# Changing a nanobody against a cyanobacterial DNA lyase

The target is a DNA-(apurinic or apyrimidinic site) lyase from Cyanophyceae.

Target sequence: MIDLPSQAGTYCLVFSCSISSSVTIGKLGTYQVKPGYYYCYIGSAFGKGGLKSRINRHLQINKRNHWHLDYLRPHFTPVEIYYSTDTIKLECIWAKLLLEDKQSHIPIKNFGSSDCHCRTHLFYYTVRPQLNILKELIVISLT

Starting nanobody, numbered sequentially rather than by an antibody scheme: DVQLVESGGGLVQPGGSLRLSCAASESIVSKYSMAWYRQGPGEQRELVAVIFIRGSTFYADSVKGRFTISRDNAKNMVYLLMSNLRPEDTAVYYCNRSVDAPWGQGTQVTVSS

Structure prediction before any mutation:
């Protein structure tokens, strides 16, 4: 179990991909997951349980699918966790910063962004990203 | 409880300027990221600008280049300097350190030709 704070906050999960497969993500459609890419998912945990509960839930494989990320999780290997306990919700700020990063790409529109005007909260990179562009972050390297 | 008092709003013509102020009842401005939000008629409250603990800033695209957030830690004040105002900037403006913290009454900005 990863030692994470129970406080509210914002997170960015970085995954590597080990297999190529076609994944149907609820009603969003089907996406081709590609090995060698790195996927970055941005979310927030300002509800019950905070960062610890939400991030550990996203890292579990054996679960009922609820979030868009859950459909992709079996194809991903967690490699890094970025988080902030800033009381300002940074989710849309971080999403905008990644959208403006020239090295990032959007695999699927509207992923995880139903409650905001962001195009997506899922990004991919063709090389392991350096996410220093994000504000107020703490990094946990898993690999 | 920390109380927040926004002031400096008013009626202004397009192209005009205003400076909004946010006074906190306790010494919190240096300890938290601080943000300005606005809410137009019938709209949800939206983020306008953030000043982070380390001093960097973030601005919504709709205001970038026209608005400047700043703070005075000694006076426990946060400011929003608004220039080149447009009718779409009409809203009630609020400052806060957290979406979960109590909101002040806000200050009305009306941009009308």
């Amino acid at each position: 179990m990863i030692d994470l704070p129970s406080q509210a906050g914002t997170y960015c999960l970085v995954f590597s991909c080990s297999i190529s497969s076609s994944v149907t993500i609820g009603k969003l459609g089907t996406y081709q997951v590609k090995p060698g890419y790195y996927y970055c998912y941005i979310g927030s945990a300002f509800g019950k349980g905070g960062l610890k509960s939400r991030i550990n839930r996203h890292l579990q494989i054996n679960k009922r699918n609820h979030w868009h990320l859950d459909y992709l999780r079996p194809h991903f290997t967690p490699v890094e966790i970025y988080y902030s306990t800033d009381t300002i919700k940074l989710e849309c700020i971080w999403a905008k910063l990644l959208l403006e990063d020239k090295q990032s790409h959007i695999p699927i529109k509207n992923f995880g962004s139903s409650d905001c005007h962001c195009r997506t909260h899922l990004f991919y990179y063709t090389v392991r990203p350096q996410l220093n562009i994000l504000k107020e972050l703490i990094v946990i390297s898993l690999t | 409880d920390v109380q927040l008092v926004e002031s400096g709003g008013g009626l202004v013509q397009p192209g005009g300027s205003l400076r909004l102020s946010c006074a906190a009842s306790e010494s919190i401005v240096s300890k938290y990221s601080m943000a300005w939000y606005r809410q137009g008629p019938g709209e949800q409250r939206e983020l306008v600008a953030v000043i982070f603990i380390r001093g960097s800033t973030f601005y919504a695209d709709s205001v970038k280049g026209r608005f400047t957030i700043s703070r005075d830690n000694a006076k426990n004040m946060v400011y929003l300097l608004m220039s080149n105002l447009r009718p779409e900037d009409t809203a009630v403006y609020y400052c806060n350190r957290s979406v979960d913290a109590p909101w002040g009454q806000g200050t009305q900005v009306t941009v009308s030709s």

Nothing here was measured in a lab: every structure and outcome is a computed prediction.

## Ile53Arg

Ile53, in the binder's CDR2 loop, only grazes target Glu136. Could an arginine here boost binding?

No, predicted binding stays about level, and the starting design remains the running best. Arg53 forms a salt bridge with target Glu136, but the cost of drawing both charges out of water may cancel the gain.

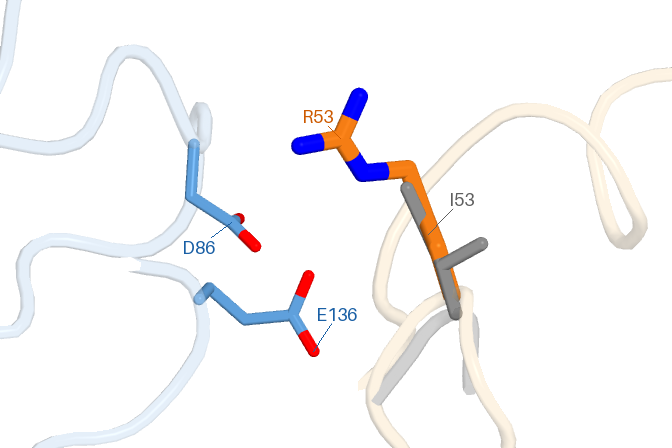
Ile53Arg near target Asp86 and Glu136, with the old side chain gray, the new one orange and target residues blue. Throughout, dashed lines are the polar contacts of just the one model drawn; the text goes by what most predictions agree on, which may be fewer bonds.

## Ser33Thr + Ser56Leu + Phe58Tyr + Asp100Glu

Binder Ser33 hydrogen-bonds to target Asp86, and Phe58 rests against target Ile93 and Lys96. Binder Ser56 and Asp100 brush target Lys135 and Phe46, respectively. Do these changes affect binding?

They seem to: predicted binding weakens sharply. The mutant cannot be placed confidently on the target, so no contact explains the loss.

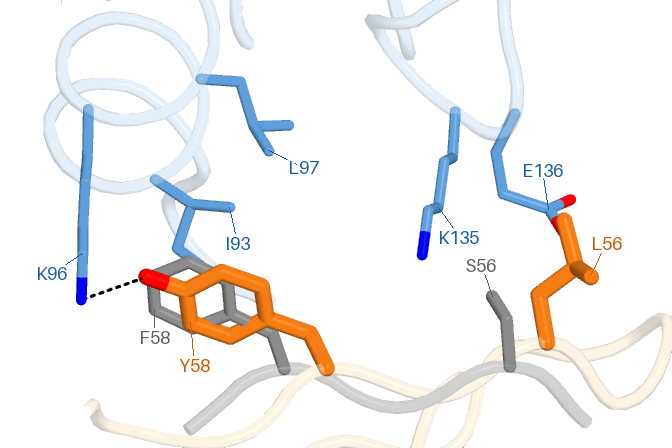
Phe58Tyr and Ser56Leu with target Ile93, Lys96, Lys135 and Glu136.

## Phe52Gln

Phe52, in the binder's CDR2, lies against target Leu90, Lys135 and Glu136. Is glutamine here harmful or helpful to the complex?

Helpful, the prediction says, and this becomes the running best. Gln52 hydrogen-bonds to target Asp86 and still touches Glu136. The backbones of binder Ile53 and Arg54 gain hydrogen bonds to target Glu136, and binder Val50 meets target Ile88, though binder Phe58 leaves target Lys96. A slimmer, polar side chain may let CDR2 settle closer to the two acidic residues.

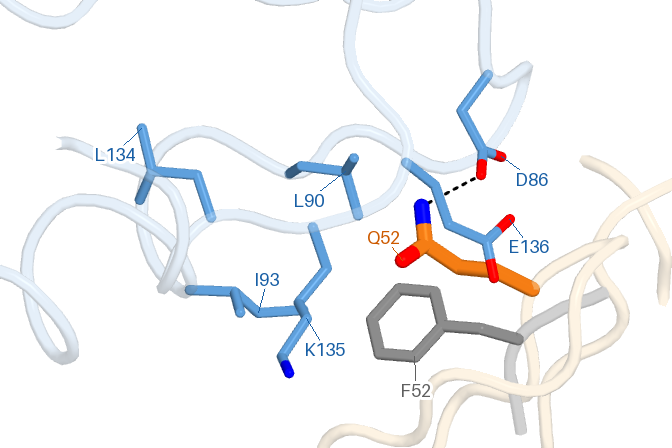
Phe52Gln with target Asp86, Leu90, Lys135 and Glu136.

## Ser33Tyr + Val50Tyr + Arg54Pro + Gly55Arg

Binder Ser33 bonds to target Asp86, Val50 touches target Ile88, and the binder backbone at Arg54 and Gly55 bonds to target Glu136. Is it correct to say this mutant outperforms the running best?

No, it is predicted to underperform badly, with no reliable binding position. The tyrosines may crowd the interface, and proline lacks the backbone NH needed to donate a hydrogen bond.

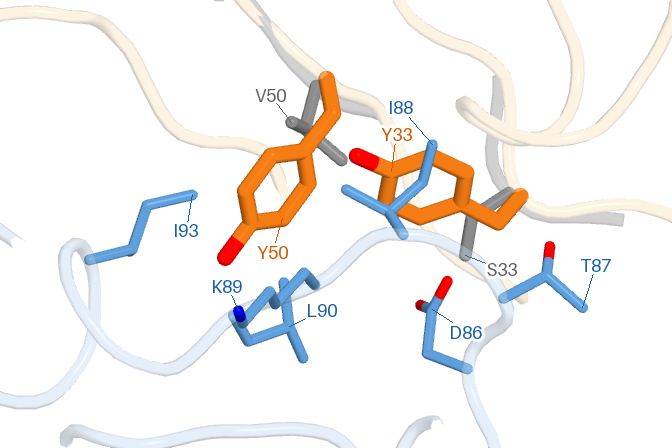
Val50Tyr and Ser33Tyr, overlaid on the earlier pose, with target Asp86, Ile88 and Leu90.

## Ile53Met + Ser56Arg + Phe58Met + Ser98Asp

Binder Ser56 and the Ile53 backbone hydrogen-bond to target Glu136. Phe58 leans on target Ile93 and Leu97, while Ser98 skims target Thr87 and Ile88. What happens to predicted affinity?

It falls steeply, and no convincing complex emerges. Losing both a compact hydrogen-bonding side chain and a ring against the target's helix could contribute.

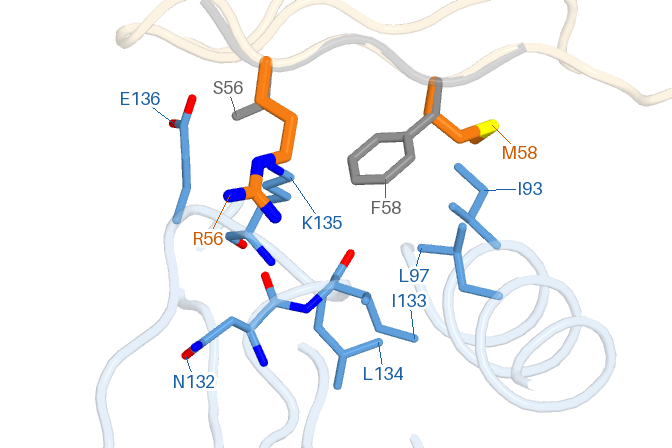
Phe58Met and Ser56Arg, overlaid on the earlier pose, with target Ile93, Leu97 and Glu136.

## Tyr32Glu + Ser33Thr + Gln52Leu + Asn96Ile

Binder Ser33 and Gln52 both hydrogen-bond to target Asp86, while Tyr32 and Asn96 lightly touch target Thr87 and Ile88, respectively. Could this combination strengthen binding?

No, it is expected to reduce binding greatly. Thr33 keeps its bond and joins Ile96 against target Ile88, but binder Val50 loses its contact there. Leu52 cannot bond to target Asp86, and Glu32 finds no steady partner. The added packing apparently fails to repay these losses.

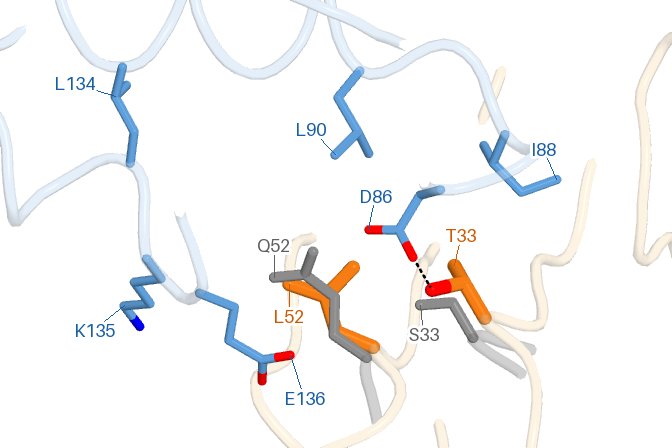
Gln52Leu and Ser33Thr with target Asp86, Ile88 and Glu136.

## Ala35Ser

Ala35, in the binder's CDR1, just reaches target Ile88. Does adding a hydroxyl affect binding?

It seems to: modelled binding weakens. Ser35 makes the same faint contact, but binder Ile53 loses its backbone bond to target Glu136. A polar group may sit poorly beside the target's isoleucine and nudge the neighboring loop.

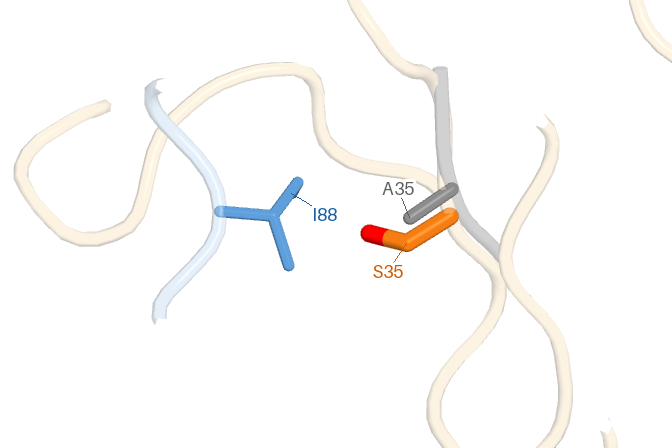
Ala35Ser beside target Ile88.

## Ser33Lys + Ala35Leu + Gln52Val + Phe58Trp

Binder Ser33 and Gln52 share target Asp86, Ala35 grazes target Ile88, and Phe58 covers target Ile93 and Leu97. Do these changes harm or help the complex?

They are predicted to harm it severely, leaving the binder's placement uncertain. Three side chains grow, which may cause crowding, and valine cannot make glutamine's hydrogen bond.

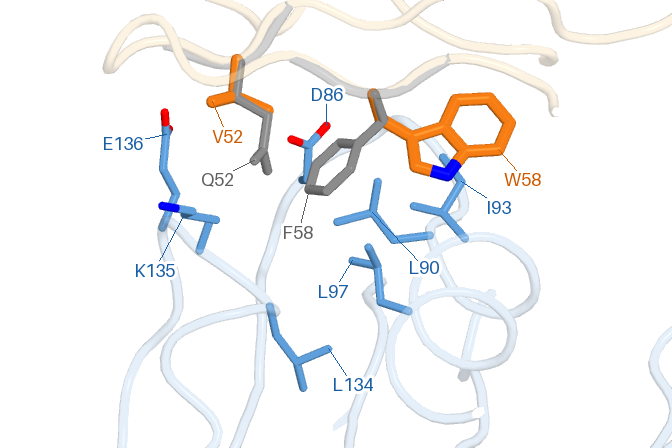
Phe58Trp and Gln52Val, overlaid on the earlier pose, with target Asp86, Ile93 and Leu97.

## Arg54Ile

Binder Arg54 lies against target Glu136 and bonds to it through the backbone. Is it fair to say isoleucine here beats the running best?

No, it underperforms in the prediction. Ile54 keeps both interactions, so the contacts don't explain the drop. Perhaps a positive charge near the target's glutamate helps even without a salt bridge.

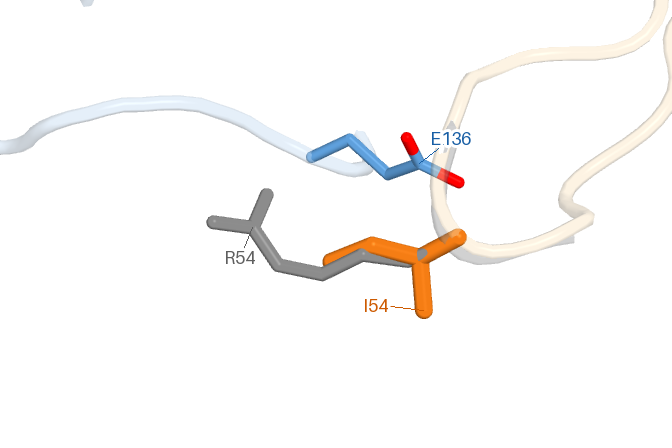
Arg54Ile beside target Glu136.

## Tyr32Leu + Ser56Asp + Phe58Gln + Arg97Lys

Binder Tyr32 brushes target Thr87, to which the Arg97 backbone bonds. Ser56 hydrogen-bonds to target Glu136, and Phe58 sits on target Ile93 and Leu97. How does predicted affinity respond?

It falls. Asp56 puts a negative charge beside target Glu136, and Leu32 has no steady contact. Gln58 keeps target Ile93 and bonds to the target's Leu134 backbone, while Lys97 preserves its backbone bond. Binder Leu47 gains target Ile88, and binder Val99 gains target Phe46 and Thr87, but repulsion and the lost ring may outweigh these additions.

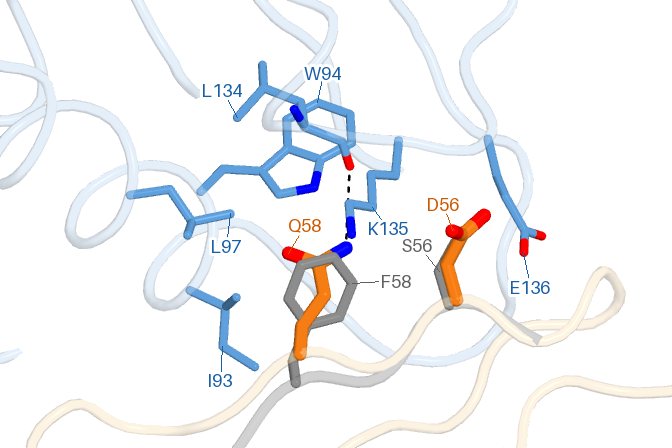
Ser56Asp and Phe58Gln with target Ile93, Leu134 and Glu136.

## Tyr32Gly + Ile53Val + Ser56Asp + Phe58Ile

Binder Tyr32 skims target Thr87, Ser56 and the Ile53 backbone bond to target Glu136, and Phe58 spans target Ile93 and Leu97. Could these changes boost binding?

No, computed binding drops a long way. Asp56 again faces a like charge, Val53 loses the backbone bond, Ile58 reaches only target Ile93, and Gly32 has no lasting contact. Binder Leu47 and Val99 make the same gains as in the previous mutant, but repulsion and thinner packing probably dominate.

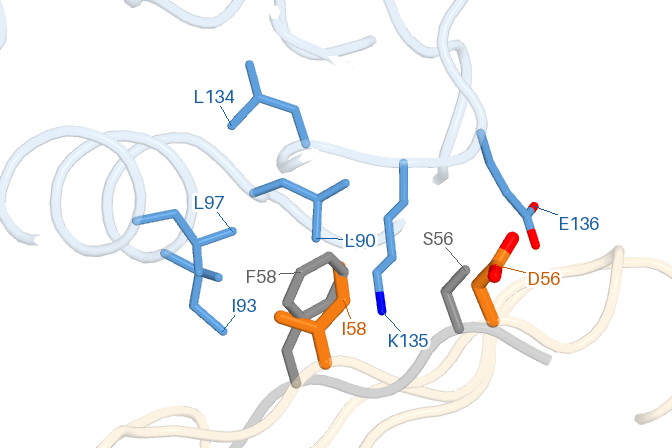
Ser56Asp and Phe58Ile with target Ile93, Leu97 and Glu136.

## Ile53Pro + Gly55Ser + Ser56Asn + Phe58Trp

The binder backbone at Ile53, Gly55 and Ser56 cradles target Glu136 with hydrogen bonds, while Phe58 meets target Ile93 and Leu97. Does changing all four affect binding?

It appears to: predicted binding is far weaker, with no trustworthy arrangement of the pair. Adding proline and removing glycine both restrict the backbone, which may distort the cradle.

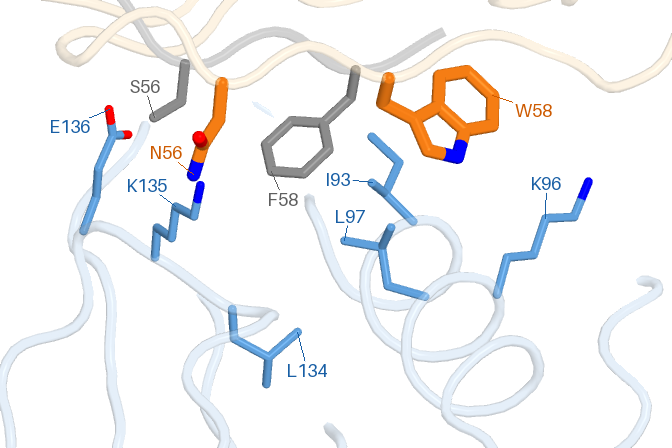
Phe58Trp and Ser56Asn with target Ile93, Leu97 and Glu136.

## Gln52Glu + Ile53Val + Arg54Lys + Ser56Asp

Binder Gln52 hydrogen-bonds to target Asp86, and the other three residues bond to target Glu136. Is this set harmful or helpful?

Very harmful in the prediction, which finds no dependable binding position. A plausible cause is the two new negative charges at positions that faced acidic target residues.

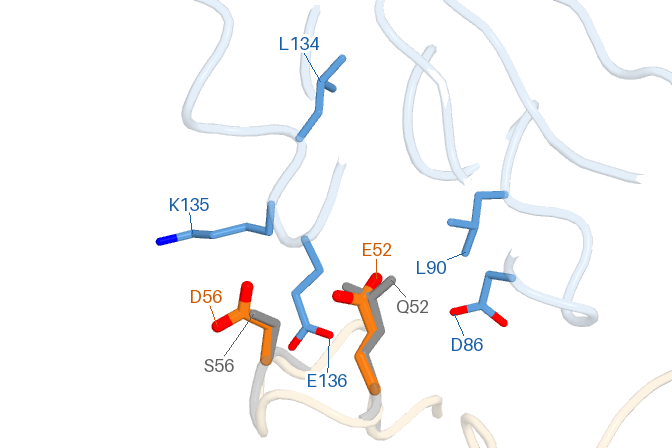
Gln52Glu and Ser56Asp, overlaid on the earlier pose, with target Asp86 and Glu136.

## Gln52Phe + Phe58Tyr + Val99Glu + Asp100Tyr

Binder Gln52 bonds to target Asp86, and Phe58 touches target Ile93 and Leu97. In the binder's CDR3, Val99 and Asp100 have no steady partners. Is it correct to say this mutant outperforms the running best?

Yes, it is predicted to bind better and becomes the running best. Tyr100 stacks up against target Phe46 and hydrogen-bonds to target Lys89, which Glu99 also touches. Binder Ser98 gains a bond to the target's Thr87 backbone. Tyr58 meets target Ile93 and Lys96, and the restored Phe52 meets target Leu90 and Glu136.

Binder residues 53 to 55 lose their backbone bonds to target Glu136, although Arg54 now forms a salt bridge with it. The wider CDR3 contact may explain the gain, but no single change can be credited.

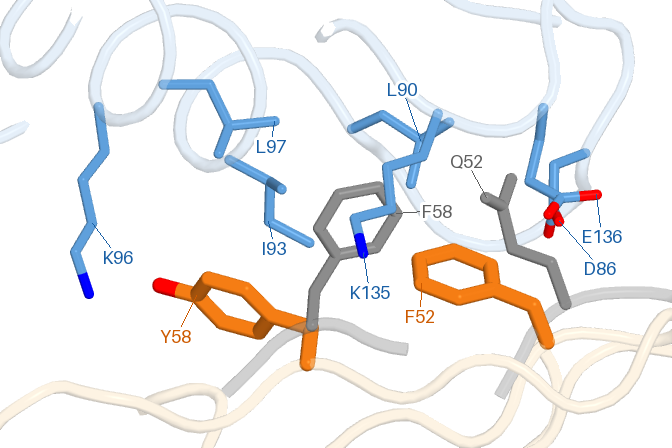
Gln52Phe and Phe58Tyr with target Leu90, Ile93, Lys96 and Glu136.

## Arg54Tyr + Tyr58Glu + Arg97Lys + Ser98Ile

Binder Arg54 pairs with target Glu136, and Tyr58 rests on target Ile93 and Lys96. Ser98 and the Arg97 backbone hydrogen-bond to target Thr87. Where does predicted affinity go?

It falls sharply, and the complex is too uncertain to read. Removing a salt bridge, an aromatic ring and a bonding hydroxyl probably weakens several parts of the interface at once.

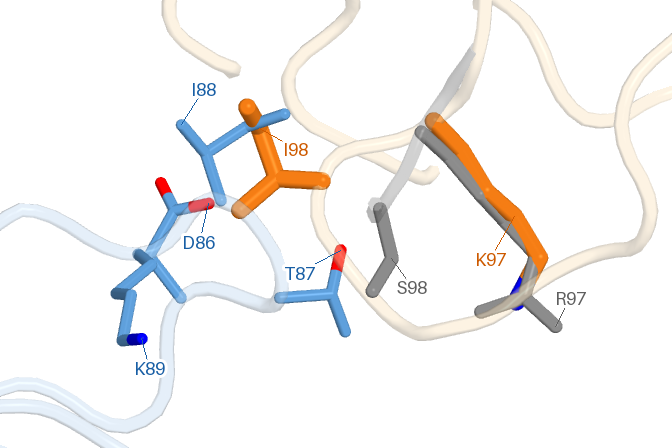
Ser98Ile and Arg97Lys, overlaid on the earlier pose, with target Thr87, Ile88 and Lys89.

## Ile53Arg + Ser98Asp + Glu99Pro + Tyr100Asn

Binder Ile53 has no steady contact, and Ser98 bonds to the target's Thr87 backbone. Glu99 and Tyr100 engage target Lys89, with the tyrosine also against target Phe46. Could this mutant bind more tightly?

No, it is expected to bind much more weakly. Asp98 touches target Thr87 without the hydrogen bond, Pro99 and Asn100 only graze the target, and Arg53 finds no partner. A loosened CDR3 is the likely reason.

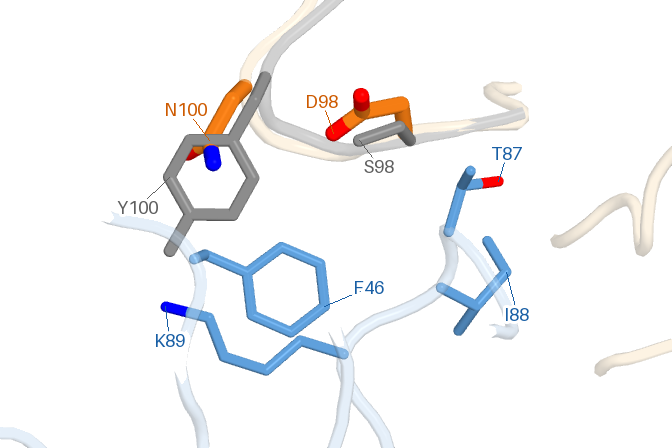
Ser98Asp and Tyr100Asn with target Phe46, Thr87 and Lys89.

## Tyr32Thr + Thr57Asp + Ser98Glu + Tyr100Leu

Binder Tyr32 and Ser98 contact target Thr87, Thr57 brushes target Lys135, and Tyr100 engages target Phe46 and Lys89. Do these changes alter binding?

They seem to: modelled binding weakens greatly. Thr32 and the binder's Glu99 backbone gain bonds to target Thr87, and the Asp57 backbone gains one to target Lys135. However, Glu98 loses serine's bond, Leu100 hardly reaches target Phe46, and binder Val50 leaves target Ile88. The new bonds apparently cannot replace those contacts.

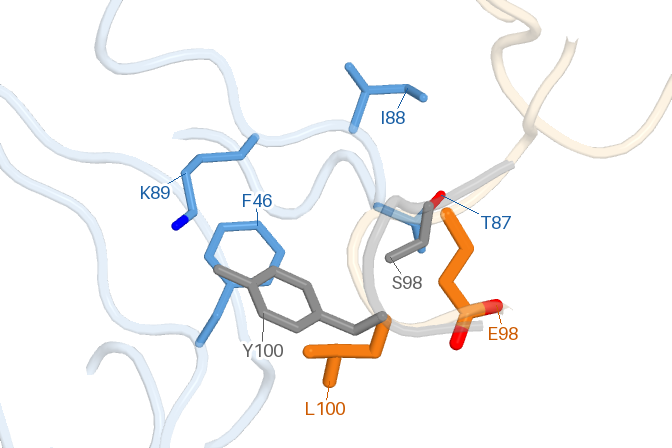
Ser98Glu and Tyr100Leu with target Phe46, Thr87 and Lys89.

## Phe52Tyr

Binder Phe52 nestles against target Leu90 and Glu136. Is a hydroxyl on its ring harmful or helpful?

Harmful, according to the prediction. Tyr52 touches the same residues, so the contacts offer no explanation. The hydroxyl may be partly buried without a bonding partner.

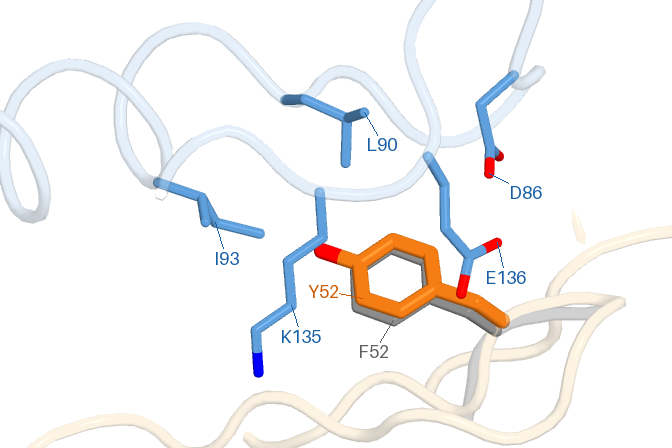
Phe52Tyr with target Asp86, Leu90 and Glu136.

## The overall best and what this target wants

The best design differs from the start by Phe58Tyr + Val99Glu + Asp100Tyr, position 52 having returned to phenylalanine. It is predicted to bind better than the start, with moderate confidence in the interface.

Final sequence: DVQLVESGGGLVQPGGSLRLSCAASESIVSKYSMAWYRQGPGEQRELVAVIFIRGSTYYADSVKGRFTISRDNAKNMVYLLMSNLRPEDTAVYYCNRSEYAPWGQGTQVTVSS

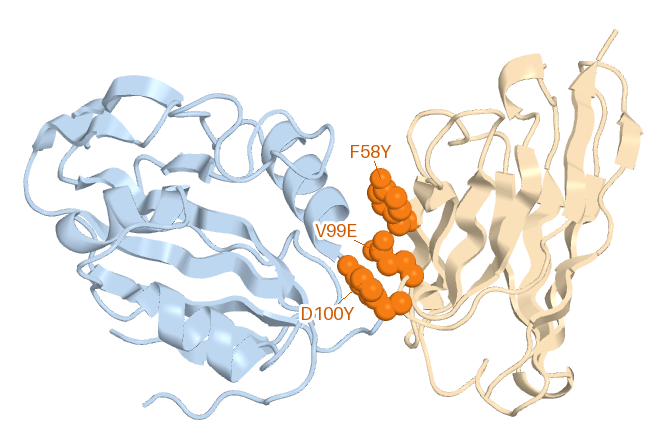
The final complex, with the target pale blue, the binder pale orange and side chains that differ from the start as orange spheres.

Along the target's loop from Asp86 to Lys89, the predictions favor small hydrogen-bonding side chains at binder positions 33 and 98, supported by the binder's Arg97 backbone and by its Val50 against target Ile88. They also favor a CDR3 with Glu99 and Tyr100, whose tyrosine offers a ring to target Phe46 and a hydrogen bond to target Lys89.

Against the target's helix, they favor an aromatic residue at binder position 58. The binder's framework adds Leu47 on target Ile93 and Asp61 paired with target Lys96, though neither was varied. Binder position 52 can use glutamine to reach target Asp86 or phenylalanine to cover target Leu90. Glutamine wins the direct comparison but was never tried with the final CDR3. Near target Glu136, arginine is preferred at binder position 54.

The predictions argue against Ala35Ser, Arg54Ile and Phe52Tyr, each tested alone. Less certainly, because the changes came in groups, they disfavor acidic residues at binder positions 52, 56 and 98, proline in CDR2, and anything larger than serine at 33, 56 or 98.